# Side-chain swaps in a minibinder for a ricin B lectin domain-containing protein

The target is a ricin B lectin domain-containing protein from Diabrotica.

Target sequence: MSRLPINVFILGLTITTFSRLVTCEAENGVAIKNKYTSLVLSSQNDEVTTTFFDDEDGTMVWNITPAKNDSDIYFIVNEGNGKVLEARTPTLPVMANKSNNDHQKWKLDNKGKITSVAYPDRFLTYDENLNAVLNNTLDTLEADQWLFQKPQEDPLGRHLW

Starting binder sequence: VEVDEKTVKEMQKILDKAKRAKDNNSSPHVEATKNLVKDLSKEEREVLMAELMKYVSENFTGEDIFKKRGIFKDILKVLLQ

Predicted complex (target, then binder):
């Protein structure tokens, strides 16, 4: 029996490619959903984790704001607490009060990879506890790719996917 | 890769039981999931994860999922590694 995991996940990926339509502009009020797990980024105090989406939980809703004109560099701001995603170390993302430094700047590409400006070989993914982590290697395809989905564009946004 | 229908049905039963649980203790649900998947390859677990996500999306409300999100997250952790 041949392997079919790509076909199953390709259907989900087709829905999520809408995020590239806005990669060069501010995107407000979005979930940041992992393409592989379907879990979304959430702020738990100063920690960053992934969990099941609930659009009434503001810790799962983000504003993607340009850090510089004509660039693919952004701040990633949590609506629930107003803090920004920060690469505290080459492995550890945290929530922090906004300051204009490279540790709080992220490069977003058209596949949904989120790369640290301060640590250019480090990209956002998840660890064995499903917490957010920065890594420079990848064991699982698309574990480093994220979708930027507005809840009102997905009426089933509270369901797992 | 193919996962046998009995295994999918057992995963669905684990999910149904988690939805109906009286508390948010993950342990019985995690252990049931570990036992179900202990002999499955990574690829088979990926198929089972896709079936899990489909079943939950089709059969559970957002409130069902939210109330037990810790249990569902812990189940998913078993499927992912």
């Amino acid at each position: 029996m041949s392997r079919l995991p790509i076909n199953v996940f390709i259907l989900g990926l087709t829905i999520t490619t809408f995020s590239r339509l806005v990669t060069c502009e501010a995107e407000n009020g979005v979930a940041i959903k992992n393409k592989y797990t379907s879990l979304v980024l959430s702020s738990q105090n100063d920690e960053v984790t992934t969990t099941f989406f609930d659009d009434e939980d503001g810790t799962m809703v983000w504003n993607i704001t340009p850090a510089k004109n004509d660039s693919d560099i952004y701040f990633i701001v949590n609506e629930g607490n107003g803090k920004v995603l920060e690469a505290r170390t080459p492995t550890l993302p945290v929530m922090a009060n906004k300051s204009n430094n490279d540790h709080q700047k992220w490069k977003l590409d058209n596949k949904g990879k989120i790369t640290s400006v301060a640590y250019p070989d480090r990209f956002l993914t998840y660890d064995e506890n499903l917490n957010a982590v920065l890594n420079n290697t990848l064991d699982t395809l698309e574990a480093d790719q994220w979708l930027f989905q507005k809840p009102q564009e997905d009426p089933l946004g509270r369901h797992l996917w | 890769v193919e996962v046998d229908e009995k295994t999918v049905k057992e995963m669905q039963k684990i999910l149904d039981k988690a939805k109906r649980a009286k508390d948010n203790n993950s342990s019985p649900h995690v252990e049931a999931t570990k036992n179900l998947v202990k002999d499955l390859s990574k690829e088979e677990r990926e198929v089972l994860m896709a079936e899990l996500m489909k079943y939950v999306s089709e059969n559970f409300t957002g409130e069902d999922i939210f109330k037990k999100r810790g249990i569902f997250k812990d189940i998913l952790k078993v499927l992912l590694q």

All structures and binding outcomes described here are computed predictions, not measurements.

## Design 1: Gly62Lys

Gly62, in helix 4 of the binder, only grazes the target's Arg158 and His159. With lysine here, the modelled interaction gets stronger than in the starting design.

Lys62 forms salt bridges with the target's Asp55 and Glu56, the pose shifts, and binder Ile65 loses its contact with target Leu160. The likely benefit is a long, positive side chain reaching an acidic loop to which glycine offers nothing. This design becomes the parent sequence, the basis for further swaps and comparisons.

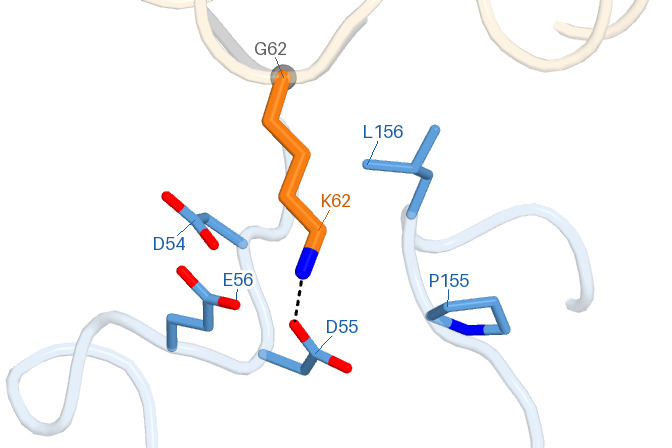
Gly62Lys near target Asp54, Asp55 and Glu56, with the old residue in gray, the new one in orange and target residues in blue. Dashes in these pictures mark polar contacts in a single prediction; the discussion ignores those that don't recur across predictions.

## Design 2: Glu46Asp

In helix 3, the binder's Glu46 lies against target Tyr36 and hydrogen-bonds to it. Shortening it to aspartate leaves the modelled interface about as good as before.

Asp46 keeps the hydrogen bond but gives up the packing, while binder Leu52 picks up a contact with target Trp161. Either acidic side chain appears able to serve the tyrosine. The parent sequence keeps Glu46.

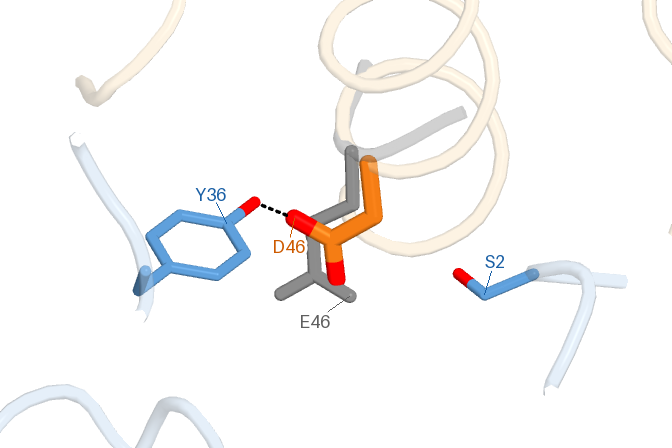
Glu46Asp beside target Tyr36 and Ser2, with the old binder laid onto the new pose.

## Design 3: Lys54Leu

Lys54, also in the binder's helix 3, has no lasting contact with the target. The modelled interaction is essentially unchanged with leucine in its place.

Leu54 finds no partner either, although the pose shifts and binder Leu52 meets target Trp161. A hydrophobic side chain presumably adds little when it has no target surface to cover. The swap is not kept.

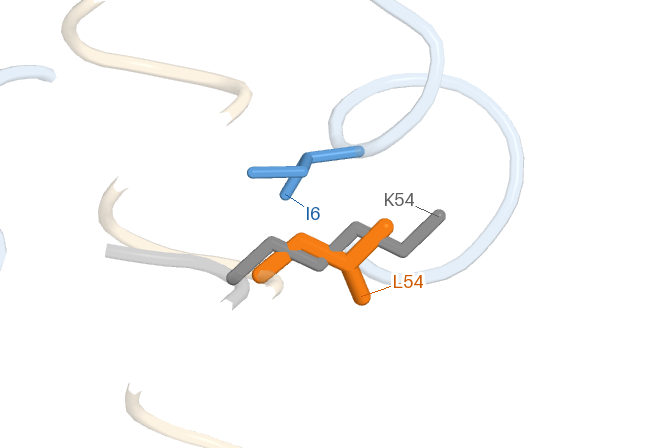
Lys54Leu and target Ile6, with the old binder superimposed on the new pose.

## Design 4: Lys42Ser

The binder's Lys42, in helix 3, brushes target Thr140. When it becomes serine, the modelled interface deteriorates.

Ser42 makes no persistent contact, and the binder settles in a different pose. Lysine's reach or charge may matter, but so light a contact does not clearly explain the loss. Lys42 stays.

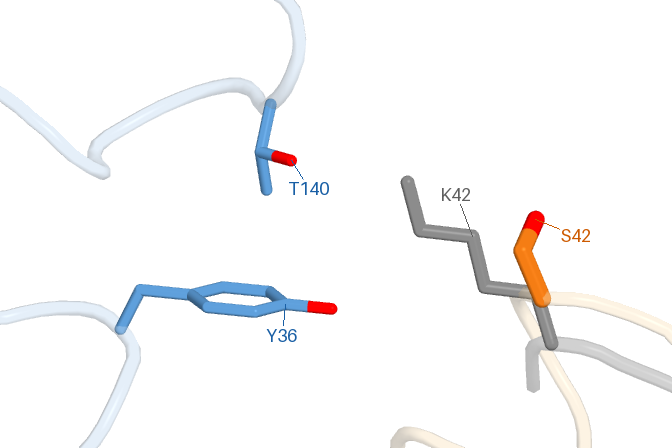
Lys42Ser with target Tyr36 and Thr140.

## Design 5: Leu80Tyr

Near the end of helix 4, binder Leu80 rests against the target's loop residues Tyr36 and Thr37. Tyrosine at this position makes the modelled interaction much weaker.

The binder can no longer be placed reliably on the target, so there are no new contacts to read. A rigid ring with a polar hydroxyl may fit poorly in a space suited to leucine's branched chain. The parent sequence stands.

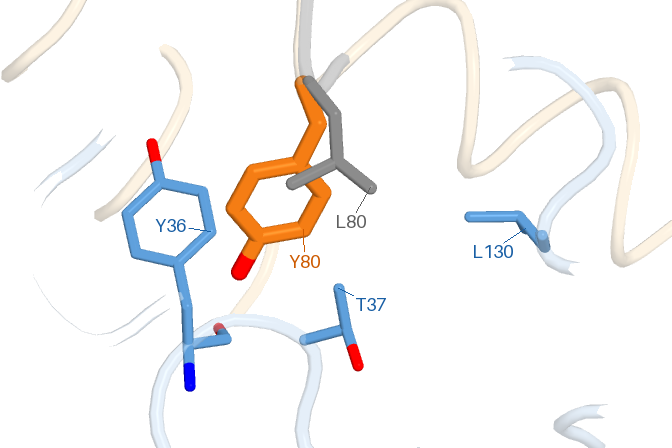
Leu80Tyr laid onto the earlier pose, near target Tyr36, Thr37 and Leu130.

## Design 6: Met53Glu

Met53, in binder helix 3, sits against two aromatic target residues, Phe52 and Trp161. The modelled interface deteriorates sharply on swapping it for glutamate.

No dependable pose emerges. The probable cause is a charge placed on a hydrophobic patch: glutamate would have to shed water there, with little in return from the rings. Met53 is retained.

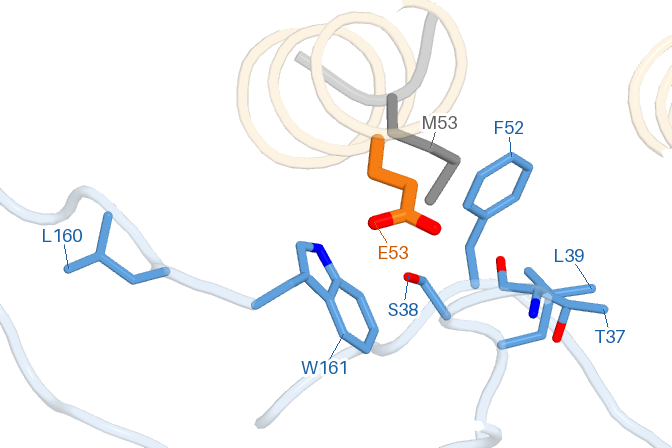
Met53Glu among target residues including Leu39, Phe52, Leu160 and Trp161.

## Design 7: Leu80Phe

Binder Leu80, the neighbour of target Tyr36 and Thr37, is now replaced by phenylalanine. The result is a far weaker modelled interaction than the parent sequence gives.

As with tyrosine, the binder's placement is uncertain. Since phenylalanine has no hydroxyl, the shared problem is more likely the size or flat shape of the ring than polarity. Leucine remains.

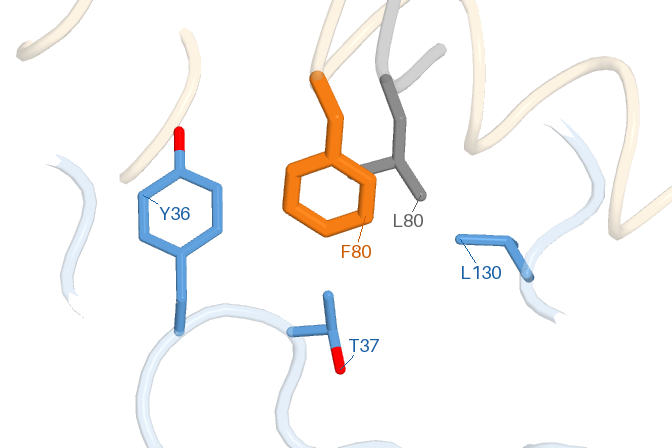
Leu80Phe with target Tyr36, Thr37 and Leu130.

## Design 8: Lys54His

This swap puts histidine in place of binder Lys54, which has no steady partner on the target. The modelled interface neither improves nor deteriorates appreciably.

His54 also stays out of contact. Lysine, leucine and histidine perform alike, suggesting that this position contributes little to recognition. The parent sequence keeps its lysine.

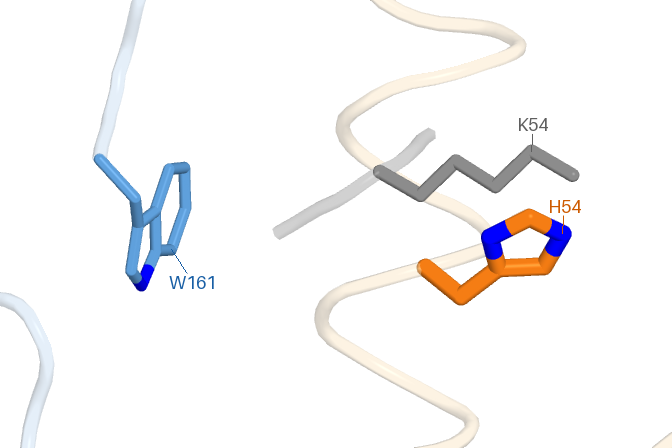
Lys54His with target Trp161.

## Design 9: Glu58Trp

Glu58, late in the binder's helix 3, makes only glancing contact with target Arg158. Replacing it with tryptophan weakens the modelled interaction.

Trp58 nonetheless packs against target Val8 and has a backbone hydrogen bond to Arg158, and binder Lys42 gains a hydrogen bond to target Thr140. These contacts do not explain the result, and show that touching more of the target need not help. The swap is dropped.

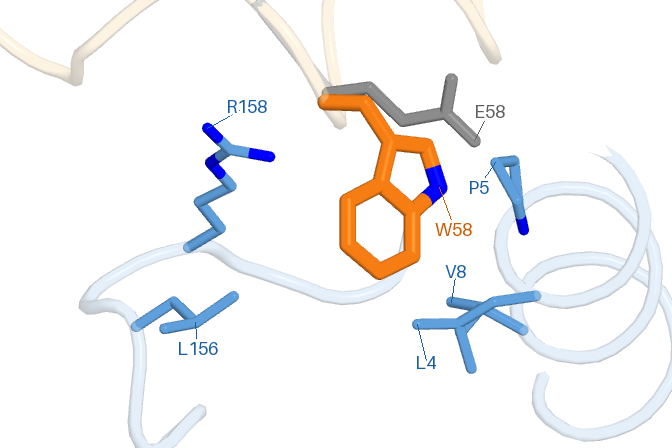
Glu58Trp near target Val8, Leu156 and Arg158, with the old binder laid onto the new pose.

## Design 10: Phe72Leu

From helix 4, binder Phe72 leans on the ring of target Phe52. With leucine substituted, the modelled interface improves.

Leu72 still packs against Phe52, and binder Leu76 now reaches target Leu130. The smaller side chain may let the helix seat more comfortably while preserving the hydrophobic contact. The parent sequence now carries Gly62Lys and Phe72Leu.

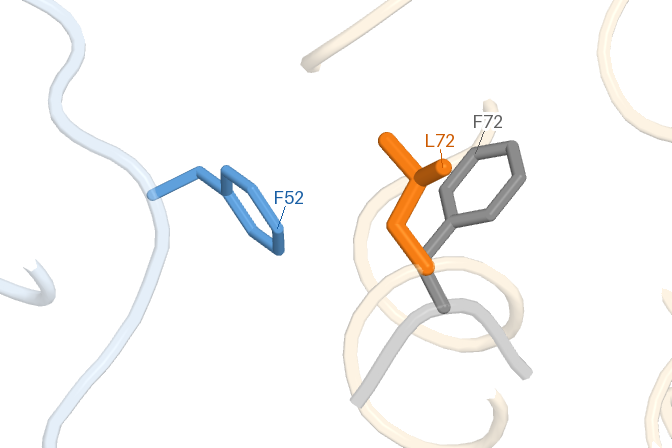
Phe72Leu beside target Phe52.

## Design 11: Lys77Arg

The binder's Lys77, in helix 4, lies along target Asn129 and Leu130. Arginine gives a modelled interaction of about the same strength.

Arg77 keeps both contacts and adds hydrogen bonds to Asn129 and the backbone of target Glu128. These may merely replace bonds to water, which would account for the lack of gain. Lys77 is kept.

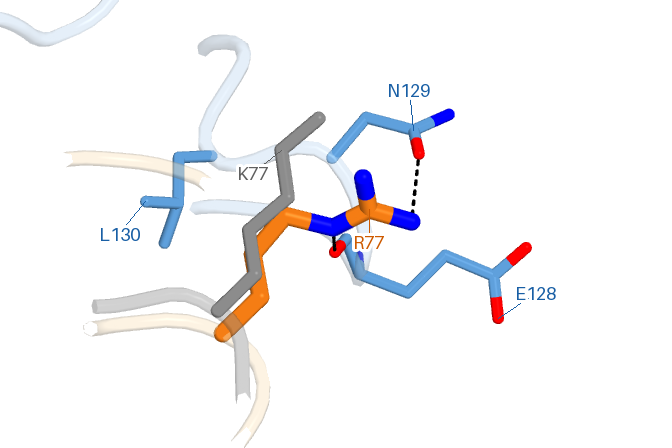
Lys77Arg with target Glu128, Asn129 and Leu130.

## Design 12: Glu58Gln

In the current parent sequence, binder Glu58 has a backbone hydrogen bond to target Arg158. After a swap to glutamine, its neutral counterpart, the modelled interaction holds roughly level.

Gln58 has no stable contact, and binder Leu76 parts from target Leu130. Neither those contacts nor the negative charge seems essential, so tryptophan's earlier cost may have come from its bulk. The swap is not carried forward.

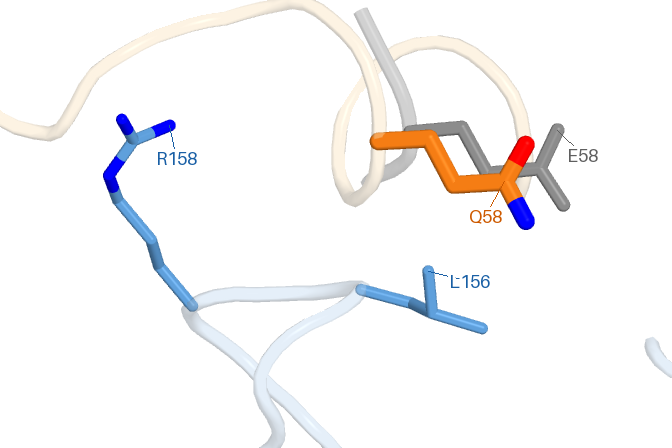
Glu58Gln with target Leu156 and Arg158.

## Design 13: Phe60Ala

Phe60 lies in the binder loop between helices 3 and 4 and makes no sustained target contact in the parent sequence. Cutting it back to alanine makes the modelled interaction weaker.

Ala60 is likewise out of contact, and binder Leu76 loses target Leu130. That same loss was harmless in the previous design, so the contacts offer no clear explanation. The ring may instead support the binder's own fold. Phe60 stays.

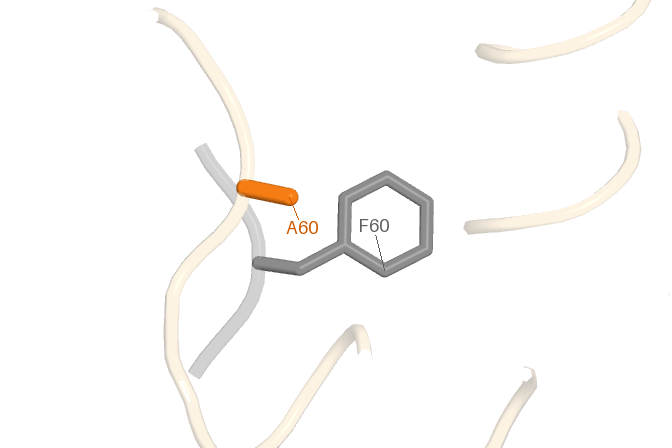
Phe60Ala, with no target residue close enough to be drawn.

## Design 14: Lys73His

Binder Lys73, in helix 4, hydrogen-bonds to target Thr49 and the backbone of Thr50, while packing against Thr51, Phe52 and Leu130. The modelled interface deteriorates with histidine here.

His73 retains the packing and hydrogen-bonds to Thr51, as binder Arg69 now does too, but the bonds to Thr49 and Thr50 are gone. Histidine is probably too short to reach that part of the target strand. The parent sequence is unchanged.

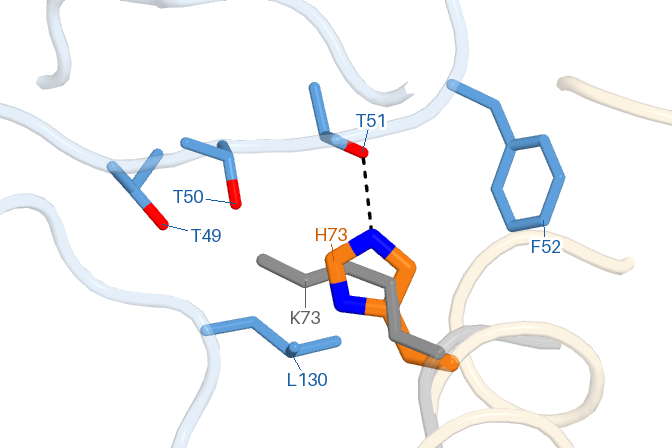
Lys73His with target Thr49, Thr50, Thr51, Phe52 and Leu130.

## Design 15: Phe66Arg

Phe66, in the binder's helix 4, just skims target Asp54. When arginine takes its place, the modelled interaction gets much stronger.

Arg66 forms salt bridges with target Asp54 and Glu56. Binder Arg69 gains hydrogen bonds to target Thr51 and the backbone of Phe52, while binder Leu76 loses target Leu130. A positive side chain likely suits this acidic loop far better than a nonpolar ring, complementing Lys62 one helical turn away. Phe66Arg joins the parent sequence.

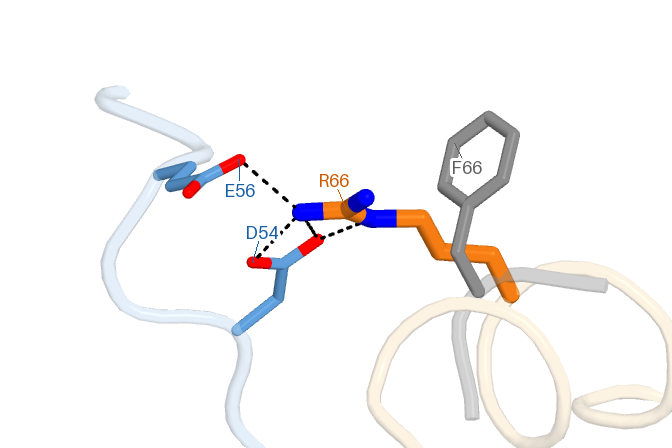
Phe66Arg with target Asp54 and Glu56.

## Design 16: Lys73Ser

Binder Lys73 still bonds to target Thr49 and the Thr50 backbone, and lies against Thr51, Phe52 and Leu130. A swap to serine yields a weaker modelled interaction.

Ser73 loses the hydrogen bonds and only brushes Phe52 and Leu130. Together with the histidine result, this suggests that the position needs both length and a hydrogen-bond donor at its tip. Lys73 is retained.

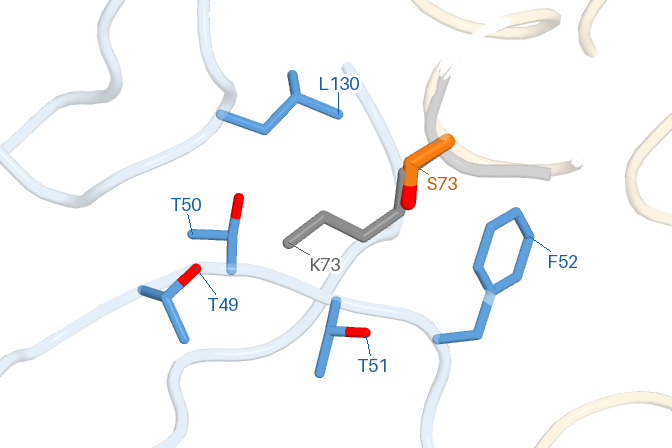
Lys73Ser with target Thr49, Thr50, Thr51, Phe52 and Leu130.

## The resulting sequence and what the predictions favor

The best of the series is design 15, which combines Gly62Lys, Phe72Leu and Phe66Arg. Its modelled interaction is much stronger than that of the starting design, and its interface is predicted with confidence.

Final binder sequence: VEVDEKTVKEMQKILDKAKRAKDNNSSPHVEATKNLVKDLSKEEREVLMAELMKYVSENFTKEDIRKKRGILKDILKVLLQ

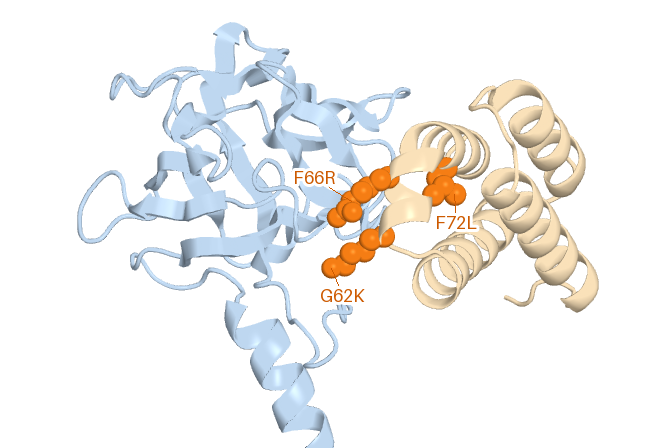
The whole final complex, with the target in pale blue, the binder in pale orange and binder Lys62, Arg66 and Leu72 as orange spheres.

The predictions favor long, positive binder side chains facing the target's acidic loop of Asp54, Asp55 and Glu56, supplied here by Lys62 and Arg66. Along the target stretch from Thr49 to Phe52, they favor far-reaching hydrogen-bond donors: binder Lys73 outperforms histidine and serine, and Arg69 bonds alongside it, though that position is untested.

The hydrophobic contacts appear best served by non-aromatic side chains of moderate size, with binder Met53 and Leu72 against target Phe52, and binder Leu80 against target Tyr36 and Thr37. The binder's Glu46 and Met49 also meet Tyr36, its Leu76 meets target Leu39, and its Lys77 meets target Asn129 and Leu130. There is room for variation at binder position 54, and for similar side chains at 46, 58 and 77.

In the binder, the predictions disfavor an aromatic ring at 80 and a negative charge at 53 most strongly. They also argue against tryptophan at 58 and against trimming Lys42 or Phe60, even though those two residues have little direct contact with the target.